# Nanobody mutations against a Bacteroidota cupin

The target was a cupin type-2 domain-containing protein from Bacteroidota.

Target sequence: MKIIAIDKVDKKKVEMEGAHGAWKQLPLGSSDGAPVYSFRVFTVEQGGNTPFHSHPYEHMNFIIEGQGVIVDETGDERSVKAGDFVLVNPGEKHQYKNISTDKVFRMICGVPKEFE

Starting nanobody, numbered sequentially along the chain: QVQLQESGGGLVQAGGSLRLSCAASGRTSSIRAAGWFRQAPGKEREFVAAIILSTGSAKYVDSVKGRFTISRDNSKNTVYLEMNSLKPEDTAVYYCGADAPLTGDPLSDFYDMYWGQGTQVTVSS

All structures and changes in binding described here were predicted by a computational model, not observed in an experiment.

## Design 1: I52F, T103S, L107S

With I52F, T103S and L107S, the nanobody was about as likely to bind as before, by the model, so the start remained the incumbent. In CDR2, F52 lay against target E114 and F115, just as isoleucine had. CDR3 positions 103 and 107 made no lasting target contact before or after.

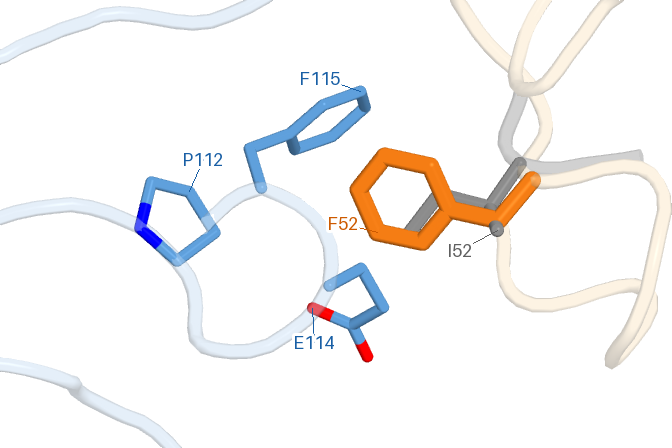
Binder mutation I52F near target P112, E114 and F115, with the old side chain gray, the new one orange and target residues blue. In every panel, a dashed line is a polar contact in that particular model; the text goes by what most predictions agree on, which may be fewer bonds.

## Design 2: R32G, L102R, M113P

R32G, L102R and M113P made predicted binding far less likely. In the incumbent, CDR1's R32 rested on target F115, while CDR3's L102 met target M16 and M113 covered target S54, H55 and P56. The mutant could not be placed reliably. Proline may have distorted CDR3, but its effect was not isolated.

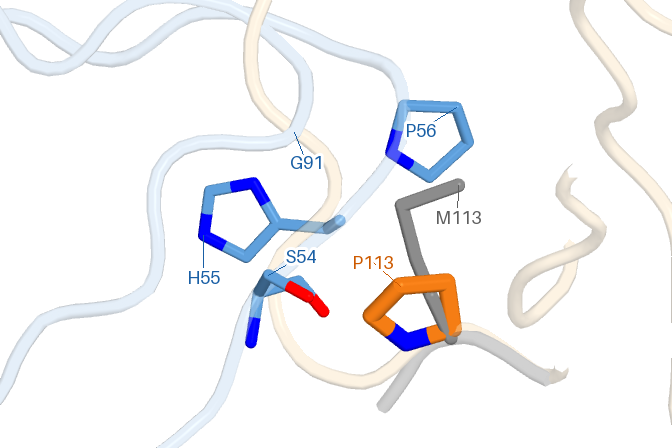
Binder mutation M113P, overlaid on the earlier design's pose, with target S54, H55 and P56.

## Design 3: D99T, L102F

The model rated the CDR3 pair D99T and L102F much less likely to bind. Binder D99 had touched target P56, and L102 target M16. No dependable complex emerged to show whether the branched threonine or the larger ring was responsible.

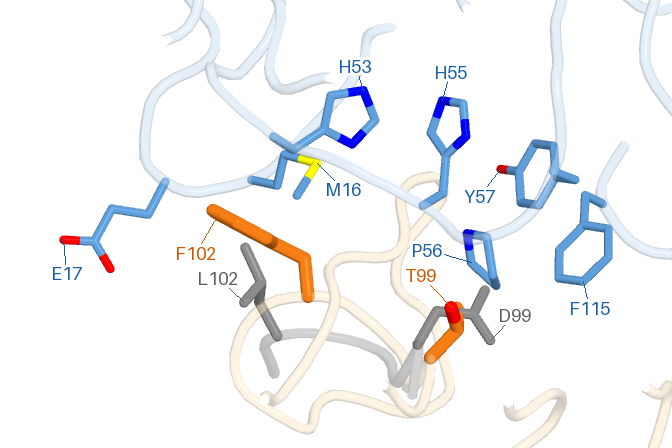
Binder mutations D99T and L102F with target M16, H55, P56 and Y57.

## Design 4: I52L, F110M, Y111I

Combining I52L, F110M and Y111I sharply lowered the modelled chance of binding. Binder I52 had contacted target E114 and F115. In CDR3, F110 had covered target V14, M16 and P51, and Y111 had made a backbone hydrogen bond to target H53. Removing neighbouring rings perhaps unsettled that loop, though the new arrangement was uncertain.

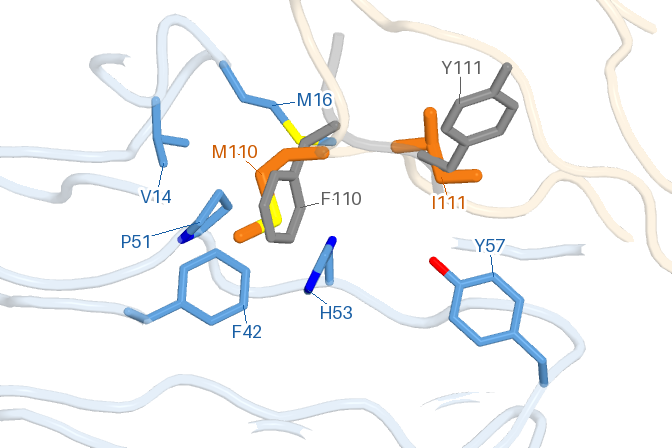
Binder mutations F110M and Y111I with target V14, M16, P51 and H53.

## Design 5: D99L, S108G

The D99L and S108G design was less likely to bind, by the model. Binder D99 had sat against target P56, while S108 in CDR3 only grazed target E17. Glycine could have loosened the loop, but without a trustworthy pose the contacts offered no explanation.

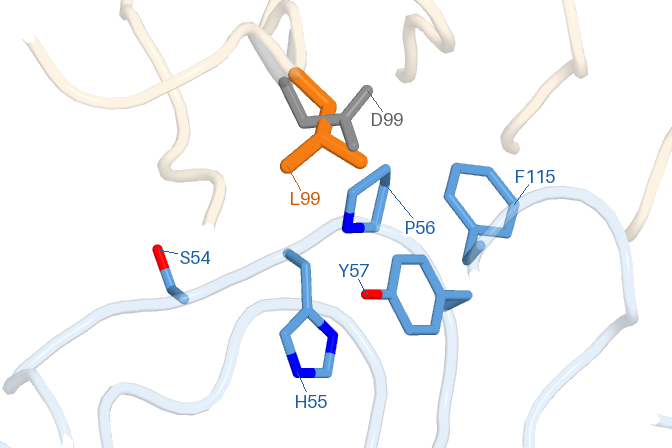
Binder mutation D99L near target H55, P56 and Y57.

## Design 6: D99Y, F110L

D99Y with F110L was predicted more likely to bind and became the incumbent. Where aspartate had met only target P56, binder Y99 also reached target H55 and Y57, plausibly because a broad aromatic face suits this cluster of rings. L110 kept target M16 and P51, gave up V14 and added H53.

Elsewhere, binder S108 gained a backbone-to-backbone hydrogen bond with target E17, and framework E44 came near target E92, a potentially repulsive pairing. Neither mutation was tested alone.

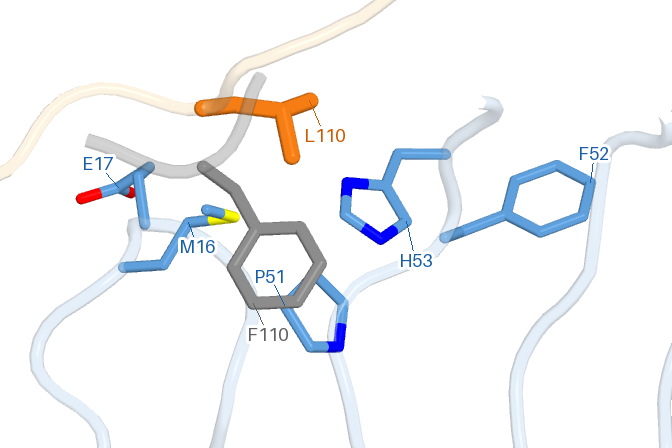
Binder mutation F110L, with the old binder overlaid on the new pose, near target M16, P51 and H53.

## Design 7: R32L, A50I, D109N, D112R

Adding R32L, A50I, D109N and D112R left the nanobody far less likely to bind in the model. In the incumbent's CDR3, D112 lay against target H53, hydrogen-bonded to target S54 and formed a salt bridge with target K93. Binder R32 bonded to the backbone of target E114, while A50 and D109 made only glancing contacts. Repulsion between arginine and the target lysine was a reasonable suspect, with no reliable structure to confirm it.

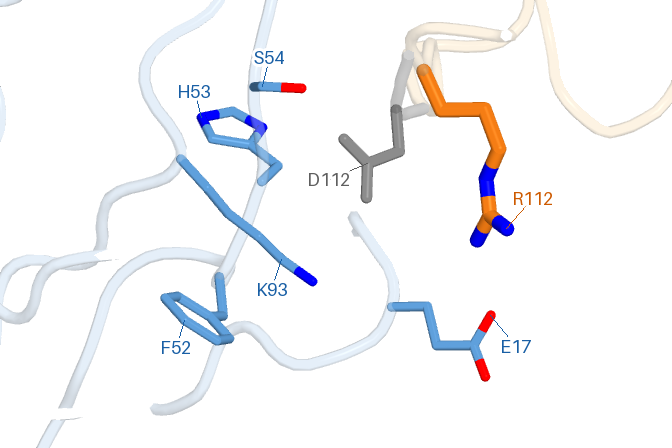
Binder mutation D112R with target H53, S54 and K93.

## Design 8: A33I, Y111S

After A33I and Y111S, computed binding was much less likely, and the binder had no clear placement. A33 in CDR1 had nestled against target F115, and Y111 had touched target M16 besides its backbone bond to target H53. Isoleucine may have crowded the interface, or serine may have left CDR3 poorly supported.

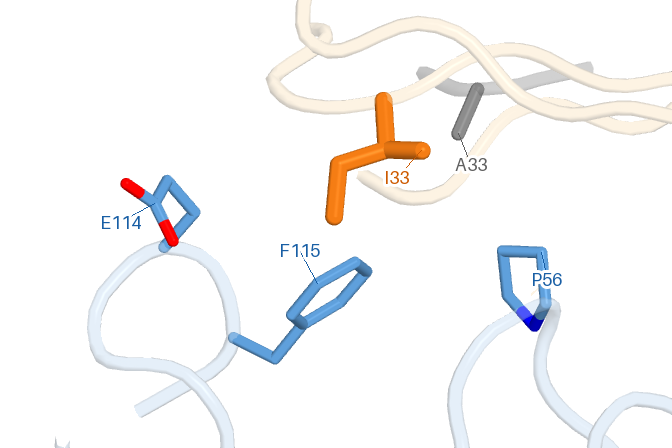
Binder mutation A33I near target P56, E114 and F115.

## Design 9: I52F, Y99F, L102I, L107S

The model judged I52F, Y99F, L102I and L107S together more likely to bind, and all were carried forward. Binder F52 extended beyond target E114 and F115 to Y57 and P112. F99 retained target H55, P56 and Y57 and added F115. Binder positions 102 and 107 had no persistent contact either way.

Framework F37 picked up target P56, and CDR2's T55 gained packing and a hydrogen bond with target E114. The close approach of binder E44 to target E92 disappeared, as did the salt bridge from binder K59 to target E58. Since I52F and L107S had brought no gain in design 1, any benefit from F52 may have depended on its surroundings, such as a ring at binder position 99.

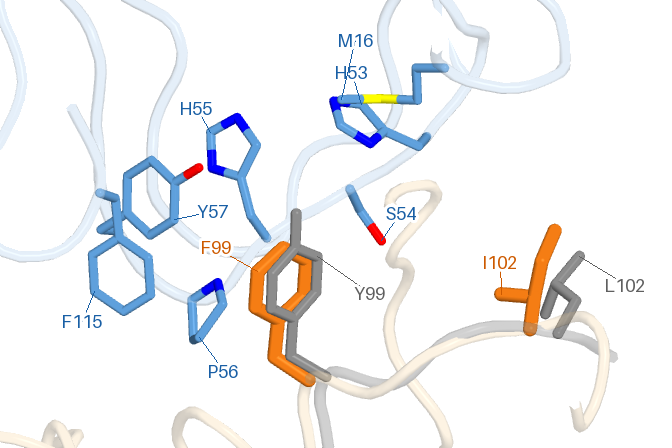
Binder mutations Y99F and L102I with target H55, P56, Y57 and F115.

## Design 10: R32V, F52W

R32V and F52W greatly reduced the predicted likelihood of binding. Binder R32 had reached target F115 and the backbone of E114, a hydrogen bond that valine's side chain cannot make. Tryptophan may also have been too large for F52's place among target Y57, P112, E114 and F115. The model settled on no convincing complex.

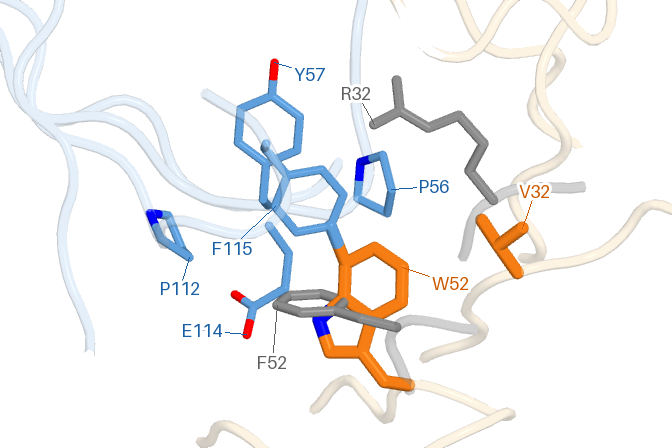
Binder mutations F52W and R32V with target Y57, P112, E114 and F115.

## Design 11: R32W, T103D, Y111F

A nanobody carrying R32W, T103D and Y111F was far less likely to bind, by the model, and its pose was unresolved. It lacked the arginine that had bonded to target E114, and carried an acid where T103 had brushed target E17; either could have hurt. Y111's bond to target H53 used the binder backbone, so losing the hydroxyl was a less obvious cause.

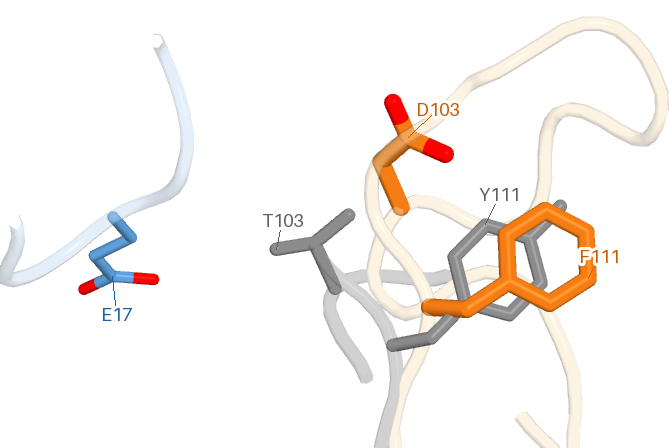
Binder mutations Y111F and T103D with target E17.

## Design 12: F99V, D112K

With F99V and D112K, the computed prospect of binding fell steeply. Valine probably could not span target H55, P56, Y57 and F115 as F99 had, and lysine reversed the charge that had paired with target K93. No reliable geometry was available to separate these explanations.

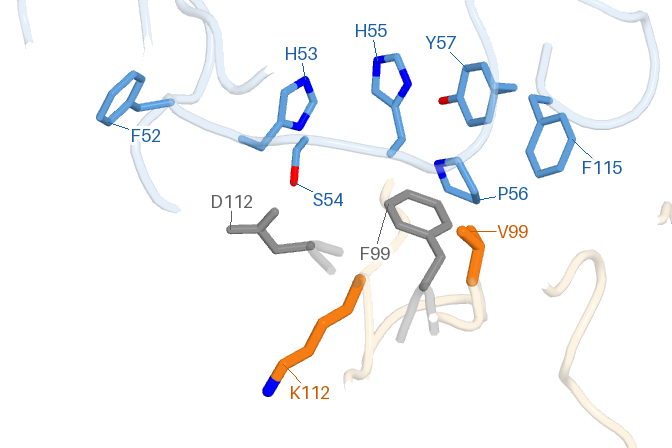
Binder mutations F99V and D112K with target H53, S54, P56 and Y57.

## Design 13: A33L, S54A, D109Q, Y111F

A33L, S54A, D109Q and Y111F gave a design predicted much less likely to bind. Binder A33 had skimmed target P56 and F115, binder S54 had grazed target E114, and D109 had leaned on target M16. Y111 had supplied the backbone bond to target H53. Crowding at binder position 33 was again possible, but the uncertain pose left the cause open.

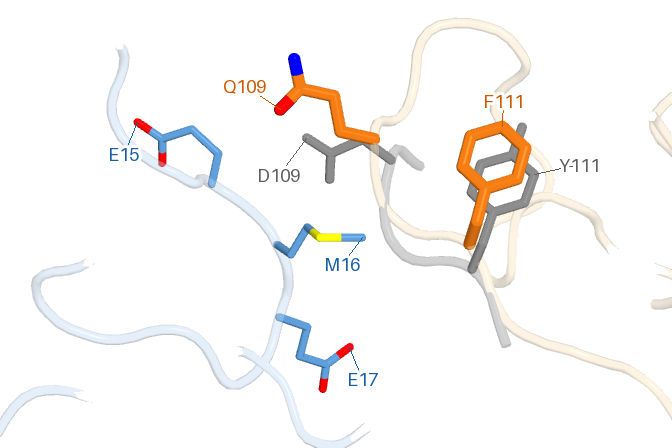
Binder mutations D109Q and Y111F near target E15, M16 and E17.

## Design 14: S57H, F99Y, P106E

S57H, F99Y and P106E made binding more likely, by the model, and this design took over as incumbent. In CDR2, S57 had scarcely reached target E114, whereas the longer histidine hydrogen-bonded to it. Binder Y99 kept the same partners as F99, and CDR3 position 106 still made no stable contact. The new bond was the most visible explanation, although it was not tested separately.

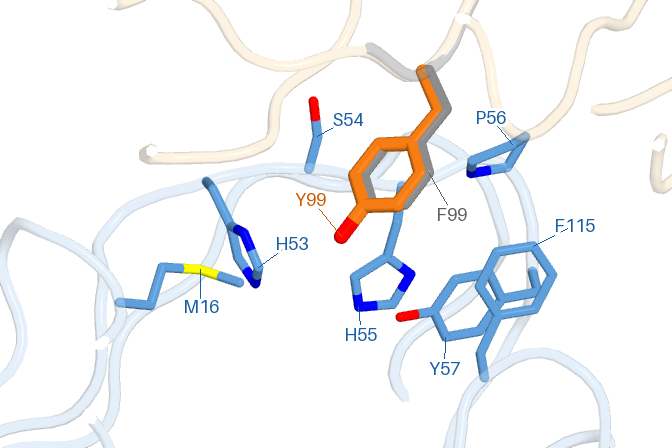
Binder mutation F99Y with target H55, P56, Y57 and F115.

## Design 15: A33I, L110F

Pairing A33I with the reversion L110F made modelled binding far less likely, with no credible placement. Binder A33 had rested on target P56, and L110 on target M16 and H53. The start had accommodated F110, so suspicion fell more on isoleucine, though the ring might no longer have fitted the altered interface.

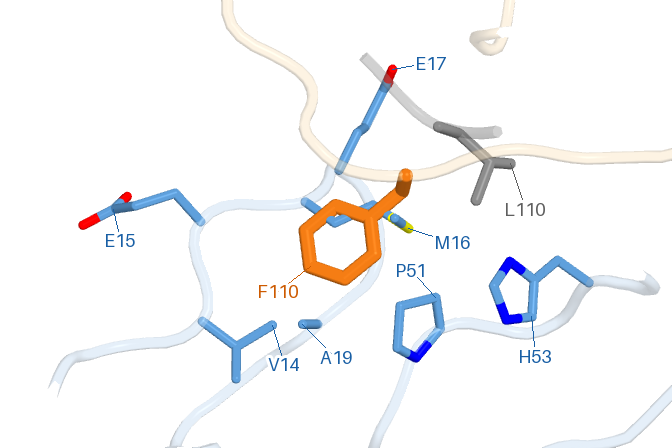
Binder mutation L110F, overlaid on the earlier design's pose, with target M16, P51 and H53.

## Design 16: F52V, L110A, M113L

For F52V, L110A and M113L, the prediction was a much lower chance of binding. The smaller side chains probably sacrificed F52's packing around target Y57 and F115, and L110's against target M16 and H53. Branched leucine might also have followed target S54, H55 and P56 less closely than flexible M113. The complex was too uncertain to check these ideas.

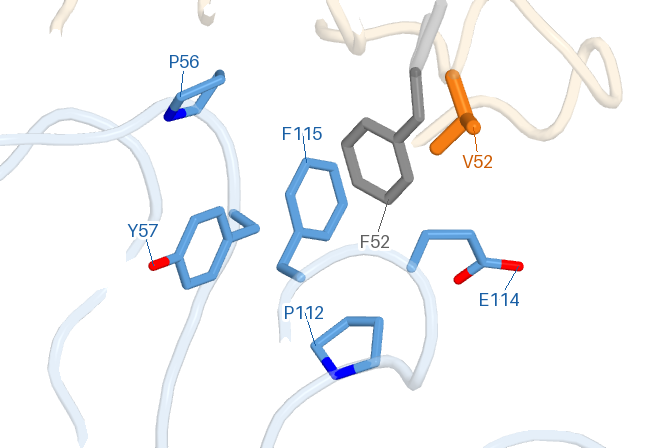
Binder mutation F52V near target Y57, P112, E114 and F115.

## The final design

Design 14 was the best overall and, by the model, far more likely to bind than the start. It carried I52F, S57H, D99Y, L102I, P106E, L107S and F110L. Its interface was confidently predicted and again included the salt bridge from binder K59 to target E58.

Final sequence: QVQLQESGGGLVQAGGSLRLSCAASGRTSSIRAAGWFRQAPGKEREFVAAIFLSTGHAKYVDSVKGRFTISRDNSKNTVYLEMNSLKPEDTAVYYCGAYAPITGDESSDLYDMYWGQGTQVTVSS

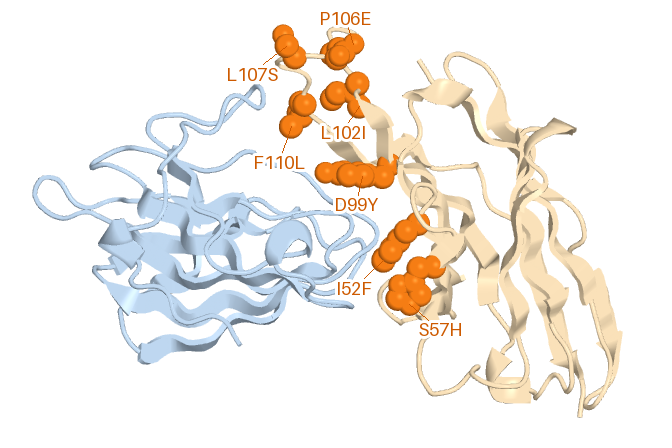
The whole final complex, with the target pale blue, the binder pale orange and side chains that differ from the start as orange spheres.

## What this target wants from a binder

The predictions favored aromatic packing around target P56, Y57 and F115, supplied by phenylalanine at binder position 52 and tyrosine or phenylalanine at 99. Beside these, binder R32, T55 and H57 offered hydrogen bonds to target E114, while framework F37 and F47 covered target P90.

In CDR3, the favored arrangement had leucine at 110 against target M16 and H53, aspartate at 112 for target S54 and K93, and methionine at 113 along target S54 to P56. Binder S108 and Y111 added backbone hydrogen bonds.

The predictions disfavored designs with a positive charge at binder position 112, a bulkier residue at 33, threonine or an aliphatic residue at 99, tryptophan or valine at 52, or any tested replacement of R32, Y111 or M113. Each of these came with other mutations, so the individual cautions remained inferences.